Mutating a nanobody against a nucleotidyltransferase domain-containing protein

The target was a nucleotidyltransferase domain-containing protein from the Terrabacteria group.

Target sequence: MSATDDILDEVVRRIADQVHPRRVILFGSAARGQQHRDSDFDLLVVMPDGTHRRRTAQYLYAHLGSDRPPVDLVVATETDIELHGDTPGYIYRAALREGKELHAA

Starting nanobody, numbered sequentially along the chain: EVQLVESGGGLVQAGGSLRLSCVASGIDDGLYDMAWYRQPPGNERDWVATIYGRVTEYADSVKGRFTVSRDNAKNTLYLQMNSLEPEDTATYYCWDFDSEIWGQGTLVTVSS

This is the structural model for those sequences.
Amino acid sequence: MSATDDILDEVVRRIADQVHPRRVILFGSAARGQQHRDSDFDLLVVMPDGTHRRRTAQYLYAHLGSDRPPVDLVVATETDIELHGDTPGYIYRAALREGKELHAA
Amino acid sequence: EVQLVESGGGLVQAGGSLRLSCVASGIDDGLYDMAWYRQPPGNERDWVATIYGRVTEYADSVKGRFTVSRDNAKNTLYLQMNSLEPEDTATYYCWDFDSEIWGQGTLVTVSS
């Protein structure tokens, strides 16, 4: 088990504790095995319906601490995923097709 | 309330270049996920490019010719369009995924 996997697991645990998501999905270069040392982790955080997407992302950025790798957060609702998970142009499609599920509630 | 205003469209000859801008207002955090779409005359809107964080994605028809970028200090989304073809003629719209708001559009006409 790599040190990168341990660090990412801790970030995912913090997300789960802070906002109680339905799913957290790693995507982007890290999910494709192309991550470099300075790369951000791209995380899709799937929340219950009624969640304010942008405000939730801002809350997480403020509350995940500074002892973590850089992350880029995309927050979606379950309805977003249901309606647009396979819609070209929506950022969810890439995450759902190529991503690695790190958390499921 | 989020408002999006596109600009930079115009008439250009095939092979030419244009840069479109989309100025966003009403966004009160430092994060947004944005896209460009286009509507060719008589057709439906088609996806062009998406940016979130540092990740970009492009429709196959524009890969290698178009570049999306963002300047967060100016709350502005850009689309650099190179090697334009008559088939790129369309009204171009920016889209904010969070607020689900469209801009008013800017017309690009590419003549042969």

Every structure and binding outcome here was predicted, and none was measured.

The first mutant combined Leu31Tyr in CDR1 with Arg54Leu in CDR2, and its predicted binding was reduced. The binder's Leu31 had made no steady contact, whereas its Arg54 had formed a salt bridge with target Asp40, which leucine cannot do. The mutant could not be placed reliably on the target, and neither mutation could be blamed individually.

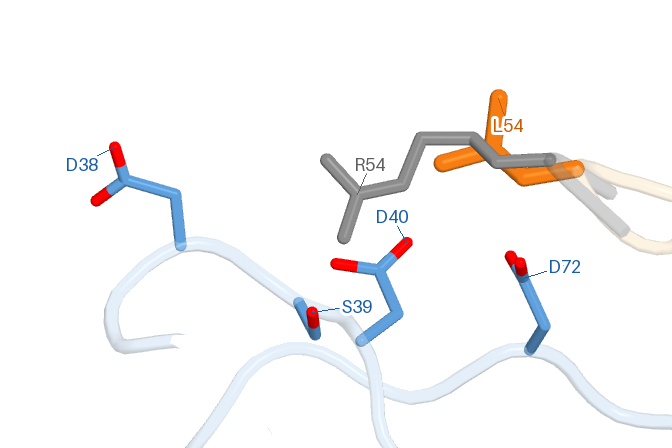
Arg54Leu near target Asp40 and Asp72, with the old side chain gray, the new one orange and target residues blue. These views use one predicted model apiece and draw its polar contacts as dashes; a bond that most other predictions lack is treated as absent in the text.

Tyr52Gln, in CDR2, was expected to give a stronger binder. The tyrosine had rested against target Phe27, Val74 and Ile91. Glutamine kept the last two contacts and added hydrogen bonds to Tyr92 and the Ile91 backbone, while binder Val55 took up the contact with Phe27. A slender side chain ending in an amide apparently suited this mix of nonpolar surface and polar partners. This mutant became the best design so far.

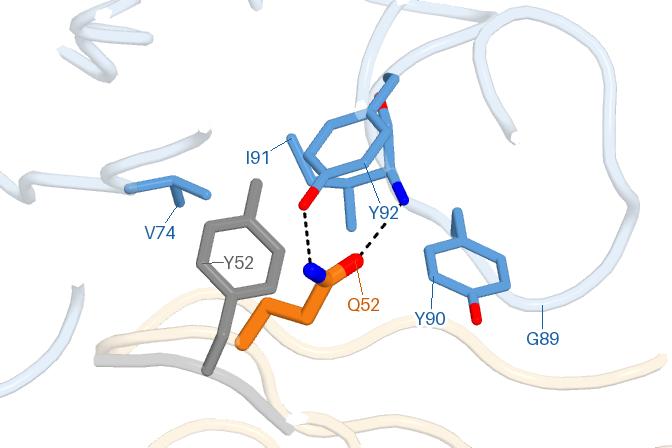
Tyr52Gln near target Val74, Ile91 and Tyr92, with the old binder laid onto the new pose.

Adding Tyr32His in CDR1 and Arg54Thr produced a mutant that was inferior by the score. Binder Tyr32 had touched target Arg54 and Ala57 and hydrogen-bonded to the Leu73 backbone, while the binder's own Arg54 had lain against target Asp72. The shorter replacements may have fallen short of these partners, but no dependable structure emerged to show it.

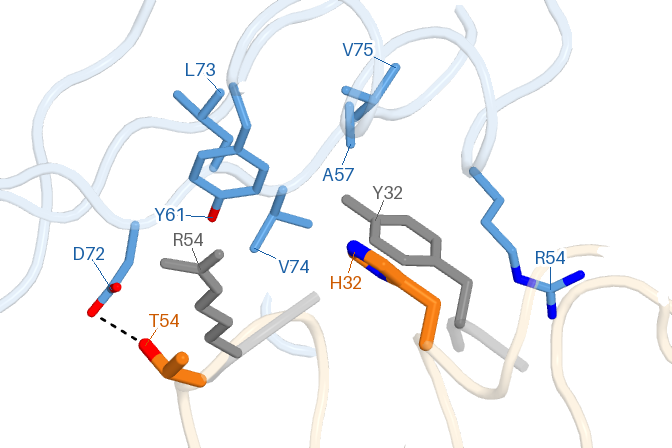
Tyr32His and Arg54Thr near target Arg54, Ala57, Asp72 and Leu73.

With Phe97Tyr in CDR3, predicted binding was essentially unchanged. The ring still lay against target Tyr90, and the new hydroxyl allowed a hydrogen bond to the Gly89 backbone. That bond may only have repaid the cost of removing water from both groups. Phe97 was retained.

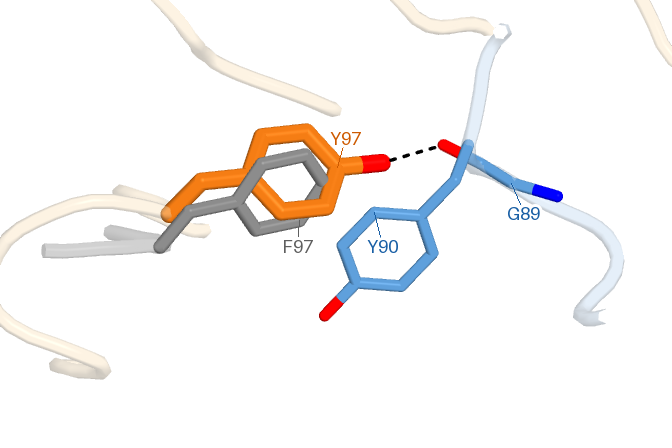
Phe97Tyr beside target Gly89 and Tyr90.

The mutant carrying Asp29Asn in CDR1 and Gln52Trp was expected to be a weaker binder. Asparagine removed the charge that had paired with target Arg55, and tryptophan put a bulky ring system where the glutamine had bonded to target Ile91 and Tyr92. The modelled complex was too uncertain to reveal which mattered.

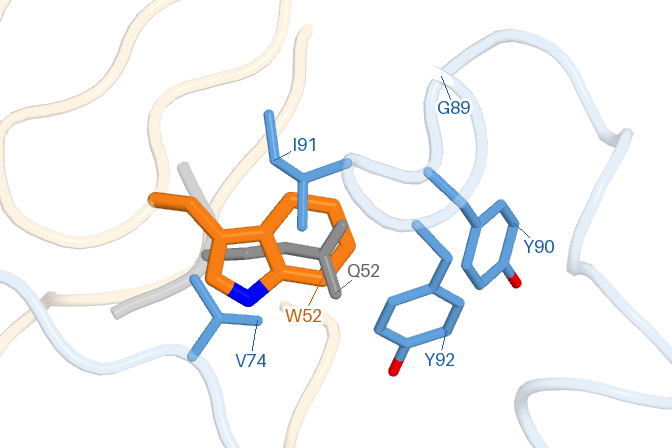
Gln52Trp near target Val74, Ile91 and Tyr92.

Val55Leu and Glu57Met, both in CDR2, together improved predicted binding. Valine had contacted target Phe27, and the longer leucine reached Ile91 as well. Glutamate had only grazed Ile91, whereas methionine lay along target Gly89, Tyr90 and Ile91. Covering this largely nonpolar loop with uncharged side chains was a plausible source of the gain, and both mutations were carried forward.

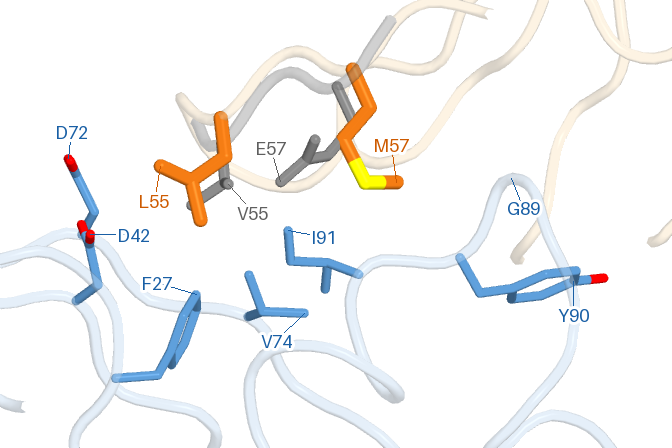
Val55Leu and Glu57Met near target Phe27, Gly89, Tyr90 and Ile91.

The next mutant, with Leu31Ile and Thr50Val in CDR2, was superior by the score. Leu31 had scarcely met target Arg54, but Ile31 hydrogen-bonded to it through the backbone, as Asp29 now did too. Valine, similar in shape to threonine but lacking its hydroxyl, gave up a hydrogen bond to the target's Gly89 backbone and nestled against both Gly89 and Ile91. Elsewhere, binder Arg54 met target Tyr61, Leu55 exchanged Ile91 for Asp72, and Asp96 lost its salt bridge to target Arg54. The credit could not be divided between the mutations, and both entered the best design so far.

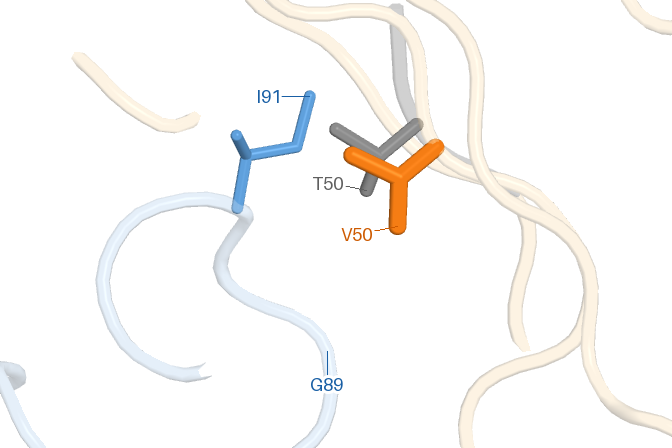
Thr50Val beside target Gly89 and Ile91.

Phe97Tyr, tested on this new background, again left predicted binding about the same. As before, it kept the contact with target Tyr90 and added a hydrogen bond to the Gly89 backbone. It was not adopted.

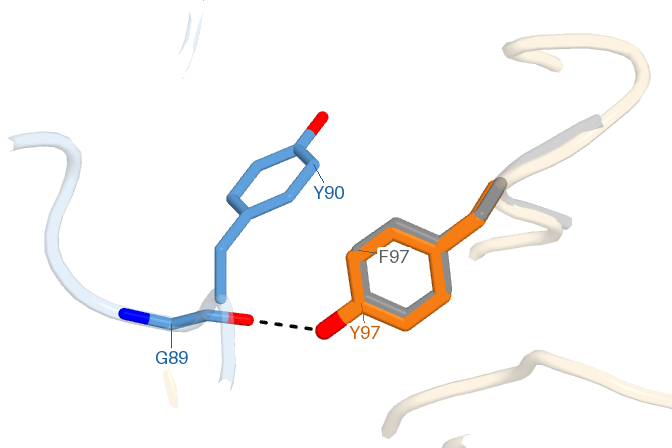
Phe97Tyr with target Gly89 and Tyr90.

Predicted binding fell when Ile31Tyr was combined with Leu55Val. Tyr31 kept the backbone bond to target Arg54 and also reached Gln58 and Tyr61. Leu55 had spanned target Phe27, Asp42, Asp72 and Val74, but valine lost the last two and touched Ile91 instead. Binder Asp96 and Asp98 gained salt bridges to target Arg54, while Asp29 and Gly30 lost backbone bonds to it and Val50 left Ile91. The new contacts seemingly did not make up for those given away.

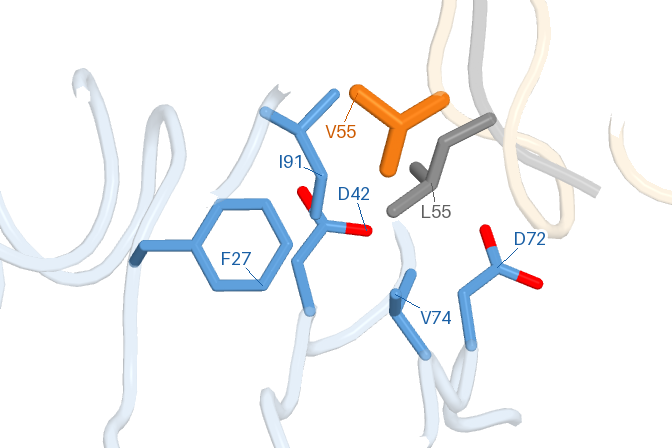
Leu55Val near target Phe27, Asp42, Asp72, Val74 and Ile91.

Phe97Val was inferior by the score. The short, branched valine only brushed target Tyr90, and binder Met57 lost its contact with Gly89, although Leu55 gained one with Ile91. Nonpolar character alone did not seem sufficient at position 97, where the side chain probably also needed length.

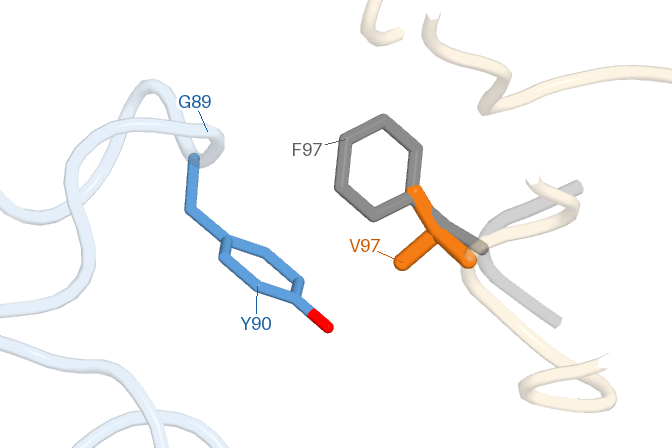
Phe97Val beside target Gly89 and Tyr90.

Arg54Tyr together with Met57Glu was expected to make a much weaker binder. Tyrosine preserved the arginine's contact with target Tyr61. Glutamate, however, touched only Ile91, giving up methionine's hold on Gly89 and Tyr90 and bringing an unpaired charge to the loop. This made position 57 the likelier cause, though the loss of the arginine could also have contributed.

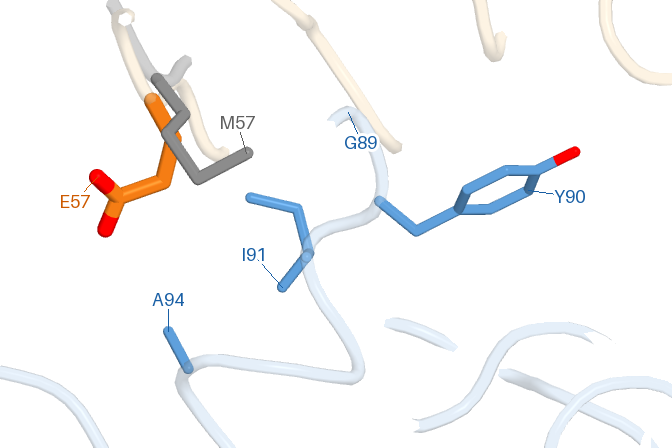
Met57Glu near target Gly89, Tyr90 and Ile91.

Predicted binding improved with Phe97Met. Methionine lay against target Tyr90 as phenylalanine had, and binder Trp95 gained a hydrogen bond to the same tyrosine. A long, flexible side chain may have supplied the reach that valine lacked while letting Tyr90 settle more freely than a rigid ring did. This became the best design so far.

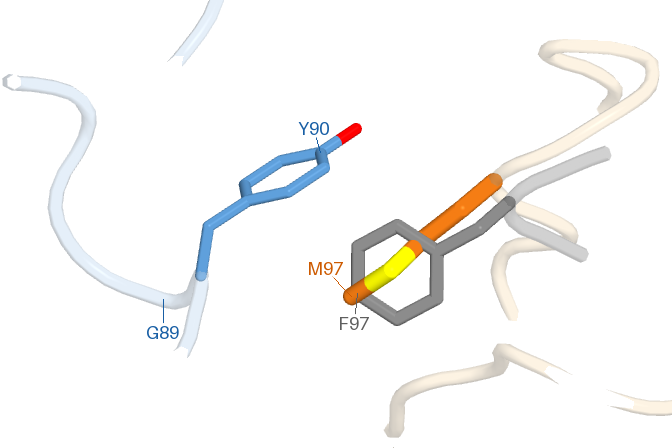
Phe97Met beside target Gly89 and Tyr90.

Leu55Trp was far inferior by the score. Tryptophan kept all of leucine's partners and added target Leu73 and Ile91, and binder Arg54 traded its contact with Tyr61 for a salt bridge to Asp72. Yet Val50 parted from Ile91, and Trp95 lost its bond to Tyr90. The large indole probably disturbed the surrounding fit, so touching more of the target brought no advantage.

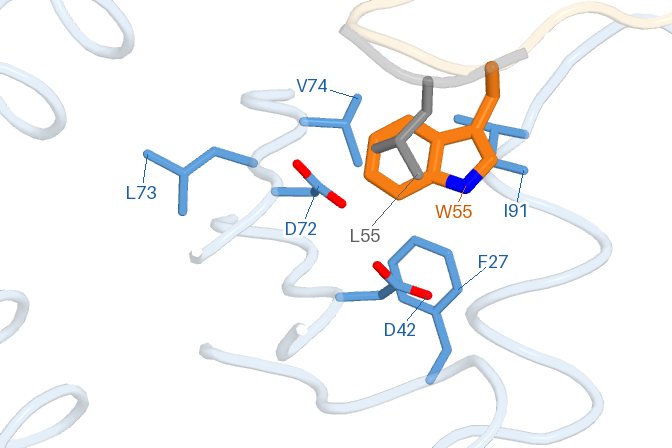
Leu55Trp among target Phe27, Asp42, Asp72, Leu73, Val74 and Ile91.

Tyr32Thr reduced predicted binding. Threonine still touched target Arg54, but neighbouring binder Ile31 lost its backbone hydrogen bond to that residue. The tyrosine ring may therefore have helped hold CDR1 in position against the target's helix.

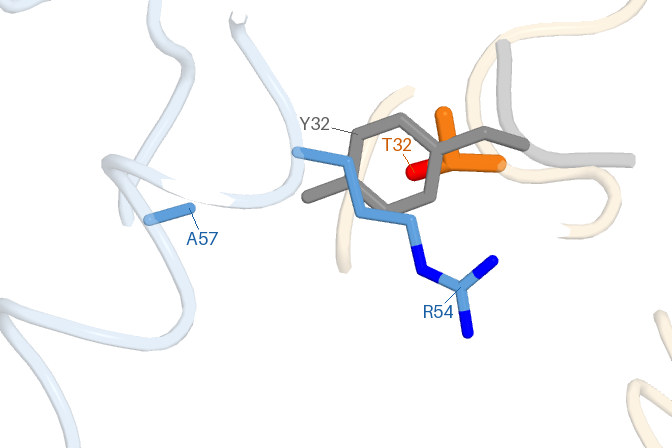
Tyr32Thr near target Arg54 and Ala57.

For the mutant with Gln52Val and Met57Asp, predicted binding was greatly reduced. Valine's side chain could not replace glutamine's hydrogen bond to the target's Ile91 backbone, and aspartate put a short, charged group where methionine had covered Gly89 through Ile91. No trustworthy arrangement of the complex was found, so these explanations remained tentative.

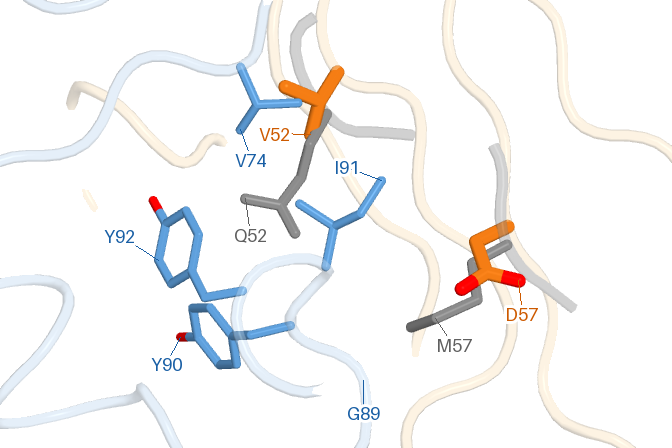
Gln52Val and Met57Asp near target Val74, Gly89, Tyr90 and Ile91.

Asp29Asn on its own left predicted binding roughly unchanged. The hydrogen bond to target His52 and the salt bridge to Arg55 disappeared, while the backbone bond to target Arg54 survived. The charge thus appeared dispensable, suggesting that Gln52Trp had been the more damaging half of the earlier pair, albeit on a different background. Asp29 was kept.

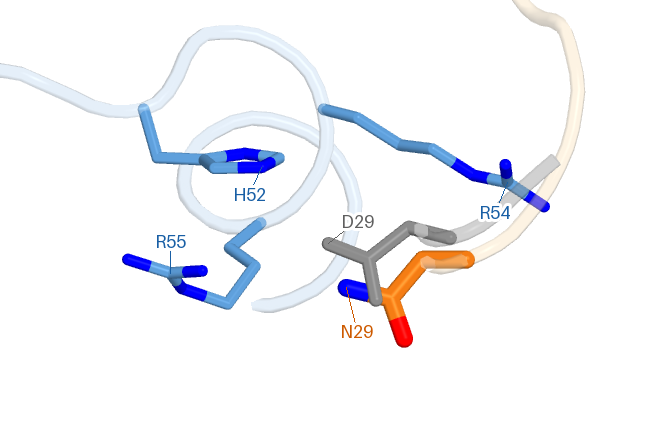
Asp29Asn near target His52, Arg54 and Arg55.

The best design overall carried Leu31Ile, Thr50Val, Tyr52Gln, Val55Leu, Glu57Met and Phe97Met. It was expected to be a far stronger binder than the starting nanobody, and its interface was modelled with confidence.

Final sequence: EVQLVESGGGLVQAGGSLRLSCVASGIDDGIYDMAWYRQPPGNERDWVAVIQGRLTMYADSVKGRFTVSRDNAKNTLYLQMNSLEPEDTATYYCWDMDSEIWGQGTLVTVSS

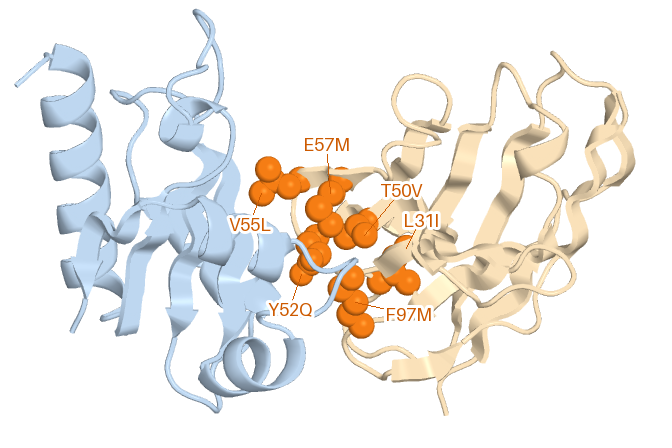
The whole final complex, with the target pale blue, the binder pale orange and side chains that differ from the start as orange spheres.

The predictions favored a binder that closely covered the target's loop from Pro88 to Ile91. Framework Trp47 and nonpolar Val50 and Met57 lay against it, Gln52 offered an amide to the Ile91 backbone, and Trp95 and a long, flexible Met97 engaged Tyr90. Beside the loop, a medium-sized leucine at binder position 55 suited the patch around target Phe27 and Val74. At target Arg53 and Arg54, the preferred design used a salt bridge from Asp98, backbone hydrogen bonds from CDR1 and the ring of Tyr32.

The predictions argued against tryptophan at binder position 55 and short side chains at 32 and 97. Acidic residues at 57, valine at 55, tryptophan or valine at 52, and replacements for the binder's Arg54 also fared poorly, though only in combination with other mutations. A hydroxyl at 97 and the charge at 29 made little difference to predicted binding.